# Editing a nanobody against a RelE/ParE family toxin

The target is a bacterial type II toxin-antitoxin system toxin of the RelE/ParE family: MTLQVFQSPLFERQKKHLHPKEIGILDDVIRRLSDDPQIGQEKKGDLASVCVYKFKVKTRLLLLAYEFNESELLLISIESHQHFYRDLKRYIKA

The starting nanobody, numbered sequentially along its chain, is: QVQLVESGGGLVQVGGSLRLSCVVSGSISSIYRMGWYRQAPGKRREMVADIKSDGSTIYAGSVKGRFTISRDNAKKTSYLQMNNVKPEDTGVYYCRLLNDGYYWGQGTQVTVSS

Predicted starting complex, target first:
Amino acid sequence: MTLQVFQSPLFERQKKHLHPKEIGILDDVIRRLSDDPQIGQEKKGDLASVCVYKFKVKTRLLLLAYEFNESELLLISIESHQHFYRDLKRYIKA
Amino acid sequence: QVQLVESGGGLVQVGGSLRLSCVVSGSISSIYRMGWYRQAPGKRREMVADIKSDGSTIYAGSVKGRFTISRDNAKKTSYLQMNNVKPEDTGVYYCRLLNDGYYWGQGTQVTVSS
Repeated sequence: MTLQVFQSPLFERQKKHLHPKEIGILDDVIRRLSDDPQIGQEKKGDLASVCVYKFKVKTRLLLLAYEFNESELLLISIESHQHFYRDLKRYIKA
Repeated sequence: QVQLVESGGGLVQVGGSLRLSCVVSGSISSIYRMGWYRQAPGKRREMVADIKSDGSTIYAGSVKGRFTISRDNAKKTSYLQMNNVKPEDTGVYYCRLLNDGYYWGQGTQVTVSS
């Protein structure tokens, strides 16, 4: 069963700053997640509702944060590994 | 400096009712989604209810028919009406705001006693 994909405004803004090759690979990742959202890593603690899928484009490691339920795949954010955990922790503990 | 402040948690008897409130303070843009999540000890934080910008709602199957989410845009407040509560509803309830940022409150404890 393919989940319906929703993009948060945060995700949409971050996606616009990606290179075209990164966007192409990200779109493939999103298609895979819509069919099987359990392939990402479930986070614990303060991020316990969030799943993260890591993927590499050339030398750059990107992390996609998402949530899902029985019908929806909700894309939360997309950014580099070194920035991701710092930024997400700020939002959660603001 | 967006802050989310939950209130209304506490002790409630099985079959009883409780209303949670979440007030957003600070400068925010439009609200894309605003919702309630809960976490019991040793379990993942799970979605309970979410309300979208167009007013449509989503509920976890375990609370559908018993809980109602609503919001008051003028007061920047979300409400979770919890009816016919069960022991499995016990946990910390967190408010979540999603817009061009991703924000959580610090949580409010709900304990359902038999």

All structures and outcomes here are computed, and none has been tested experimentally.

## Y32H/L98F

Y32H/L98F is predicted to destabilize the complex greatly. The binder's Tyr32, in CDR1, hydrogen-bonds to the backbone of target Gln7 and lies against Ser8 and Pro9, while its Leu98, in CDR3, meets target Ser8, Leu74 and Ile76. The variant has no reliable placement, and either edit could be responsible.

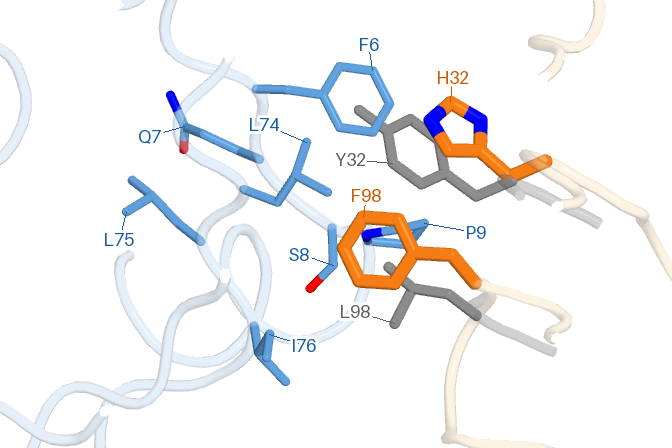
Y32H/L98F near target Gln7, Pro9 and Leu74, with old side chains gray, new ones orange and target residues blue. Here and below, any dashes link polar atoms that lie close in one sampled model; the discussion ignores those that don't recur across predictions.

## L98T

L98T is a far poorer predicted binder, with no dependable docking. Threonine is shorter and more polar than leucine, so it probably covers the target's nonpolar Leu74 and Ile76 less well.

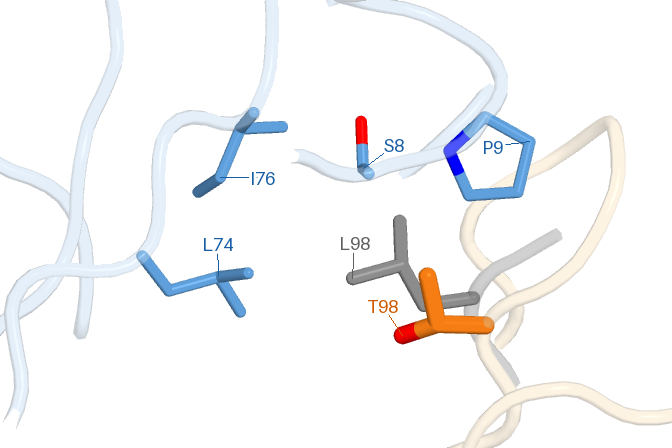
L98T beside target Ser8, Leu74 and Ile76.

## R33E/L98H

R33E/L98H is computed to be strongly unfavorable, and its position on the target is uncertain. The binder's CDR1 Arg33 forms a salt bridge with target Glu72, which a glutamate would likely repel. His98 also brings polarity to a leucine site, so the blame cannot be divided.

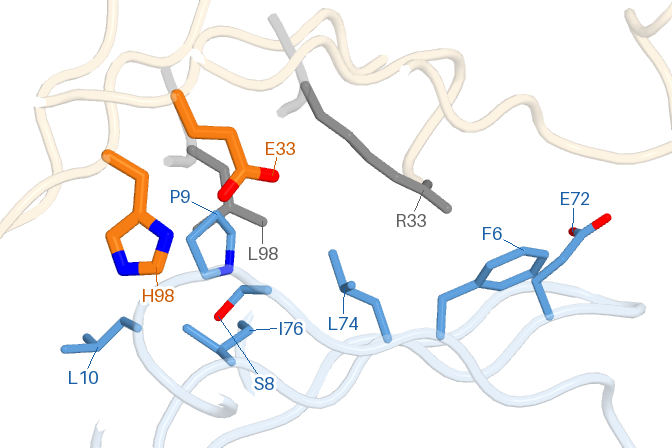
R33E/L98H near target Glu72, Leu74 and Ile76.

## Y102L

Y102L leaves predicted binding about unchanged. The binder's CDR3 Tyr102 hydrogen-bonds to target Glu67 and contacts Val50, Ile76, Leu88, Tyr91 and Ile92. Leucine only grazes the last two, while binder Tyr103 gains contact with target Ala94. The tyrosine appears dispensable, but the starting design remains the running best.

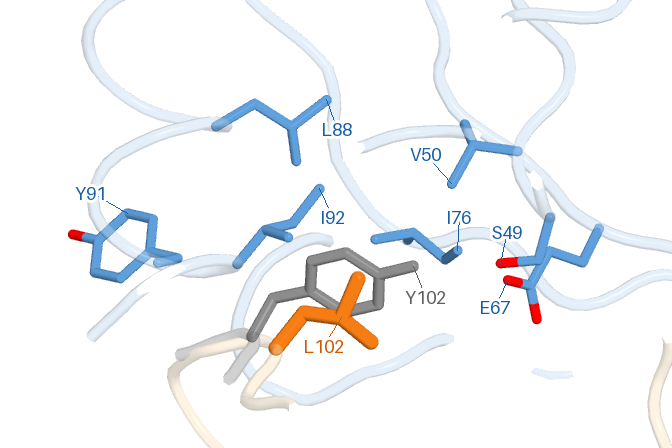
Y102L among target Glu67, Ile76, Tyr91 and Ile92.

## D100V

With D100V, the complex is predicted to be much less stable and has no settled arrangement. The binder's CDR3 Asp100 hydrogen-bonds through its backbone to target Arg13. Valine keeps those backbone atoms, so the cause may be the lost charge or an altered loop shape.

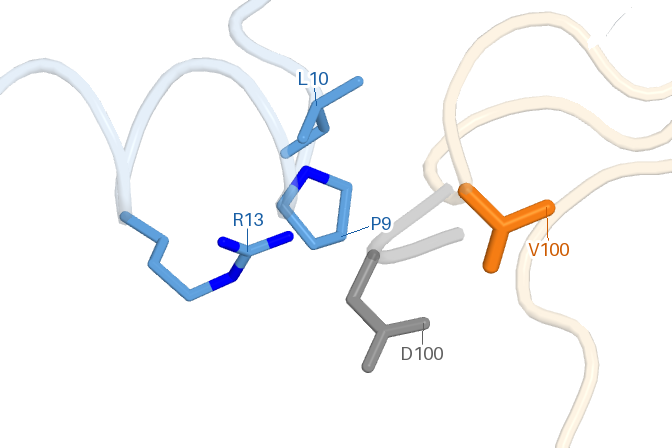
D100V, laid onto the earlier pose, near target Leu10 and Arg13.

## I58V

I58V is predicted to stabilize the complex and becomes the running best. This CDR2 position touches target Glu72 before and after losing a methyl group. Elsewhere, binder Asp100 trades its backbone bond to target Arg13 for a salt bridge, and binder Asn99 loses its backbone bond to target Leu10. The local contact does not explain the gain.

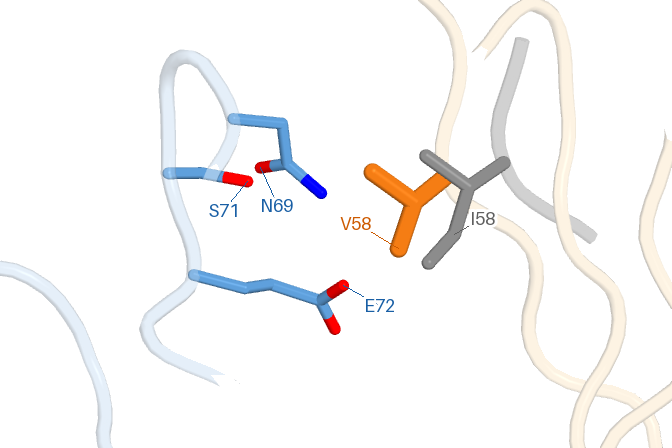
I58V beside target Asn69 and Glu72.

## N99G

Computed binding is essentially the same with N99G, which is not kept. The binder's CDR3 Asn99 only brushes target Pro9 and Leu10, and glycine is similarly peripheral. The salt bridge from binder Asp100 to target Arg13 disappears without evident cost.

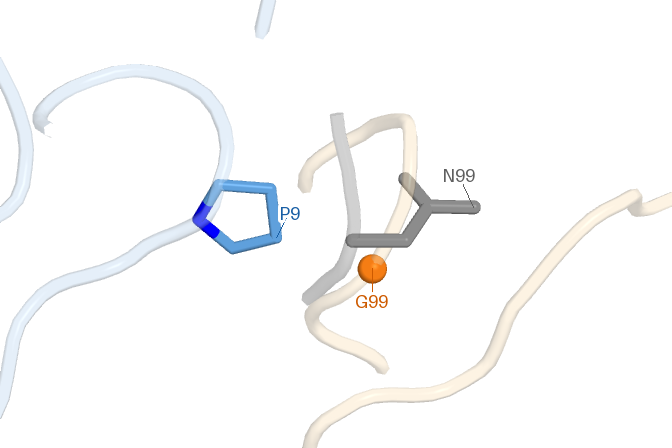
N99G near target Pro9.

## K52M/V58L

K52M/V58L is a poorer predicted binder. The binder's CDR2 Lys52 touches target Phe6 and pairs with Glu72, whereas neutral methionine makes no lasting contact. Leu58 still meets target Glu72, so the lost charge is the likelier cause, though it is not isolated.

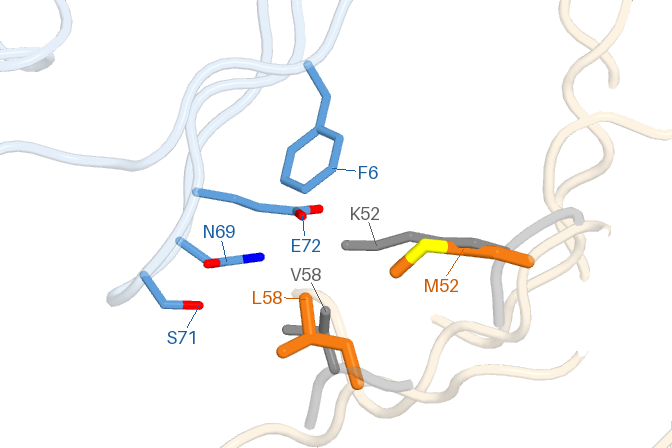
K52M/V58L near target Phe6 and Glu72.

## Y102R

Y102R is predicted to destabilize the complex severely, despite a new salt bridge to target Glu67. Arginine also hydrogen-bonds to target Ala48 and Ser49, but gives up the tyrosine's packing against Val50, Ile76 and Tyr91. Binder Arg44, in the framework, loses contacts too. Since leucine was tolerated, this site seems to prefer a hydrophobic side chain to a charged one.

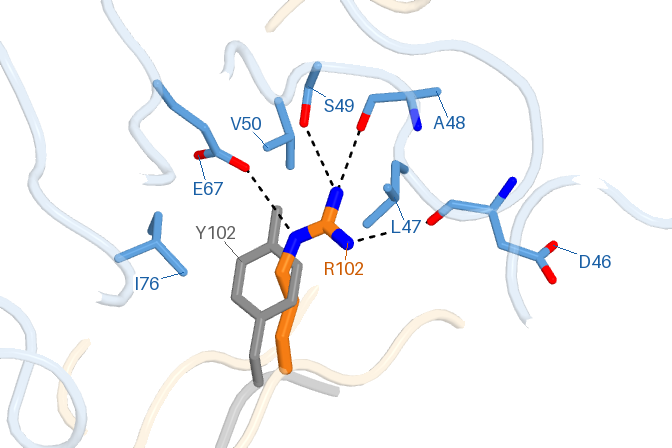
Y102R among target Ala48, Ser49, Glu67 and Ile76.

## Y32S/L98K

The computed effect of Y32S/L98K is very unfavorable, and no trustworthy pose emerges. Serine removes the binder's ring beside target Pro9, and lysine brings charge toward target Leu74. The result fits a need for leucine at binder position 98, without separating the edits.

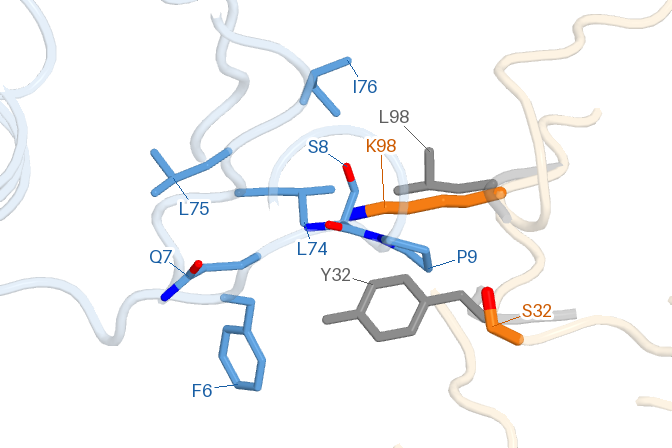
Y32S/L98K, laid onto the earlier pose, near target Pro9 and Leu74.

## T57L/G101Y

T57L/G101Y is computed to be favorable, and both edits enter the running best. Binder position 57, in CDR2, makes no persistent contact with either side chain. In CDR3, Tyr101 rests against target Tyr91 and Lys93, where glycine hardly reached Tyr91. Binder Leu98 and Asn99 now engage that tyrosine too, although Arg33 and Arg44 shed some contacts. The added ring is the plausible source of the gain, but this pair alone cannot establish it.

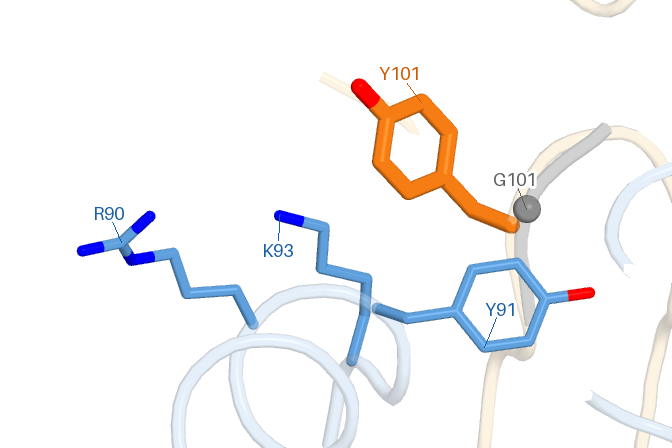
G101Y beside target Arg90, Tyr91 and Lys93.

## D100R

D100R makes a much poorer predicted binder. The binder's Asp100 pairs with target Arg13, while arginine pairs with target Glu12 in a different binding pose. As with valine, replacing the aspartate seems to unsettle the docking, and a new salt bridge does not compensate.

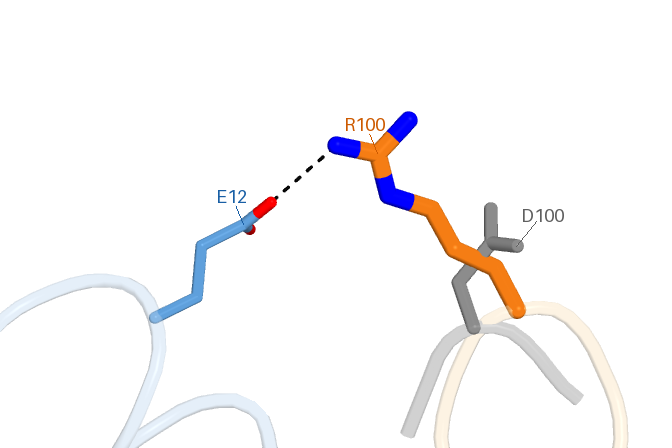
D100R near target Glu12, with the old binder laid onto the new pose.

## Y32F/R96K

Y32F/R96K is predicted to destabilize the complex. Binder Phe32 stays against target Gln7 and Pro9 and reaches Leu74, but lacks the hydroxyl and the bond to Gln7. In CDR3, Lys96 fails to maintain Arg96's salt bridge with target Glu67, perhaps because lysine is shorter. Binder Tyr102 also loses hold of target Ser49 and Ile76. Either edit could contribute.

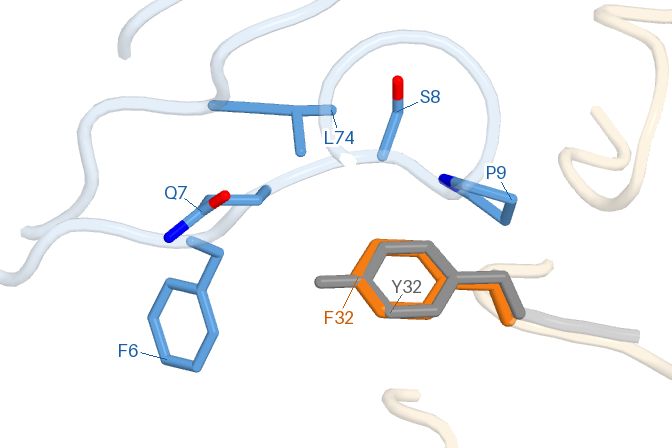
Y32F beside target Gln7, Pro9 and Leu74.

## D100L/Y102I

D100L/Y102I is computed to be highly unfavorable, leaving the docking unresolved. It removes the binder's charge facing target Arg13 and the hydroxyl bonded to target Ser49 and Glu67. Earlier results make the loss of Asp100 the stronger suspect.

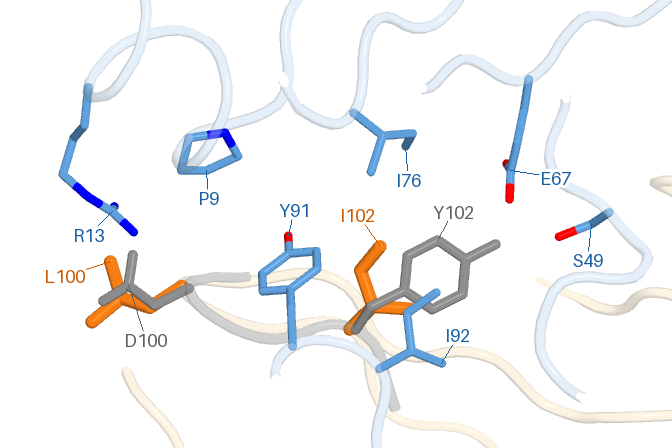
D100L/Y102I, laid onto the earlier pose, near target Arg13, Glu67 and Tyr91.

## N99G/Y102I

N99G/Y102I is a better predicted binder and takes over as the running best. Binder Ile102 gives up the hydrogen bonds to target Ser49 and Glu67, but keeps the packing against Ile76, Tyr91 and Ile92 and the backbone pairing with Tyr91 and Lys93. Isoleucine favors extended backbones, which may suit that pairing. Binder Gly99 retains a backbone bond to target Tyr91. Neither edit is tested alone in this background.

Binder Asp100 again loses its salt bridge, so that bond cannot fully explain the aspartate's importance.

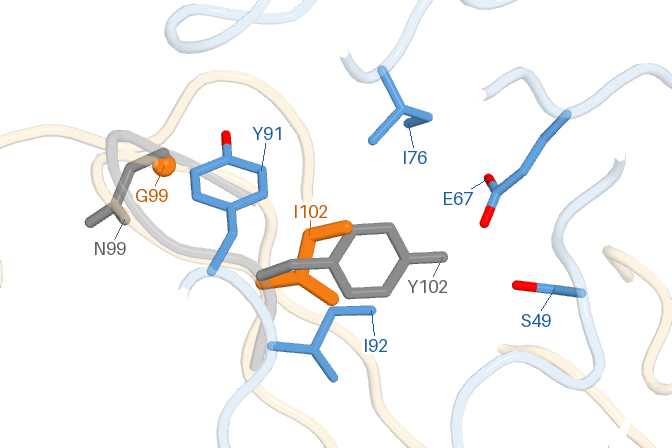
N99G/Y102I near target Ile76, Tyr91 and Ile92.

## Y32L

Y32L is predicted to stabilize the complex and is carried forward. The binder's leucine keeps contact with target Pro9 but releases Gln7, including the hydrogen bond. A smaller nonpolar group may sit more comfortably against the proline, though the contacts offer no clear reason for the gain.

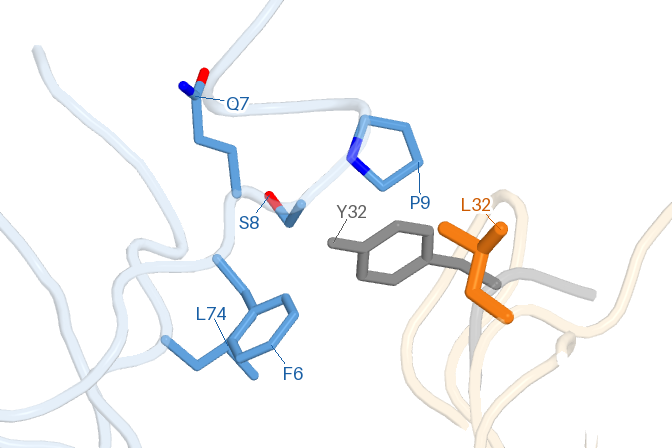
Y32L beside target Gln7 and Pro9.

## V58I/R96W

Predicted stability falls sharply with V58I/R96W, and the binder finds no reliable position. Ile58 merely restores the starting residue, which allowed docking. Suspicion therefore falls on Trp96, which is bulky and cannot form a salt bridge with target Glu67.

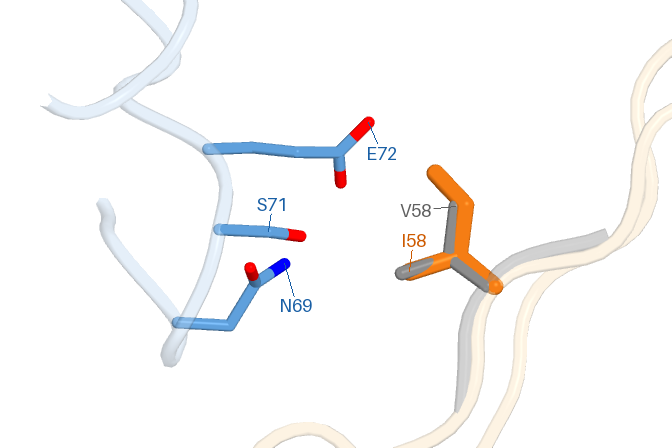
V58I, laid onto the earlier pose, near target Asn69 and Glu72.

## Y101G

Y101G is computed to be unfavorable. Without its ring, this binder position loses target Lys93 and scarcely reaches Tyr91. A salt bridge gained between binder Arg44 and target Glu42 does not make up the difference. This reversal isolates Tyr101 and supports its contribution.

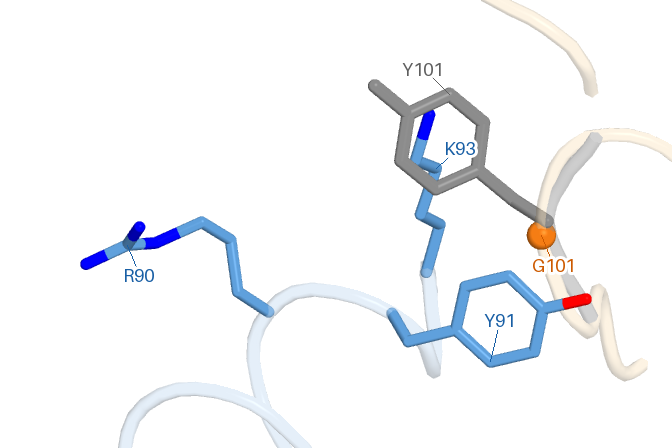
Y101G beside target Tyr91 and Lys93.

## L32R

L32R makes no appreciable difference to predicted binding, so leucine stays. The binder's arginine keeps contact with target Pro9, hydrogen-bonds to the Gln7 backbone and pairs with Glu12. The cost of shedding water and ordering a flexible side chain may cancel these added polar bonds.

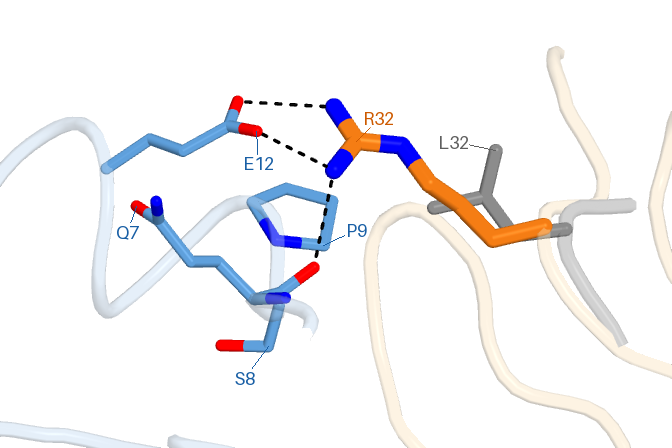
L32R near target Gln7, Pro9 and Glu12.

## The final design

The best design overall carries Y32L/T57L/I58V/N99G/G101Y/Y102I and is a far better predicted binder than the start, with a confidently modelled interface.

Its sequence is: QVQLVESGGGLVQVGGSLRLSCVVSGSISSILRMGWYRQAPGKRREMVADIKSDGSLVYAGSVKGRFTISRDNAKKTSYLQMNNVKPEDTGVYYCRLLGDYIYWGQGTQVTVSS

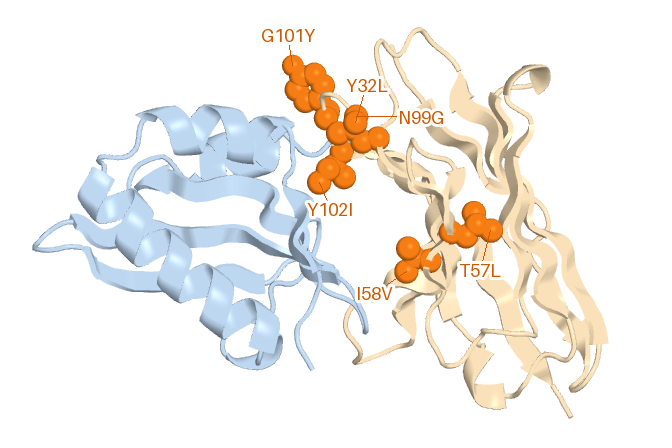
The final complex, with the target pale blue, the binder pale orange and changed side chains as orange spheres.

## What this target wants from a binder

The predictions favor a hydrophobic CDR3 against the target's strand residues Leu74 and Ile76 and its C-terminal stretch from Tyr91 to Lys93. In the binder, that means leucine at 98, tyrosine at 101 and a nonpolar residue such as isoleucine at 102, alongside glycine at 99. Backbone bonds from binder residues 99, 102 and 104 help hold that stretch.

They also favor positive partners for the target's glutamates: binder Arg33 and Lys52 for Glu72, and Arg96 for Glu67, although these are only changed in paired edits. Binder position 32 does well with leucine or arginine against target Pro9, and position 58 with valine. The framework's Tyr37, Arg44, Arg45 and Trp104 meet the target around Ser49, but are never varied.

The predictions disfavor threonine at binder position 98, arginine at 102 and every tested replacement of Asp100, even though that aspartate makes no steady contact in the final complex. An added salt bridge is not enough to expect tighter binding.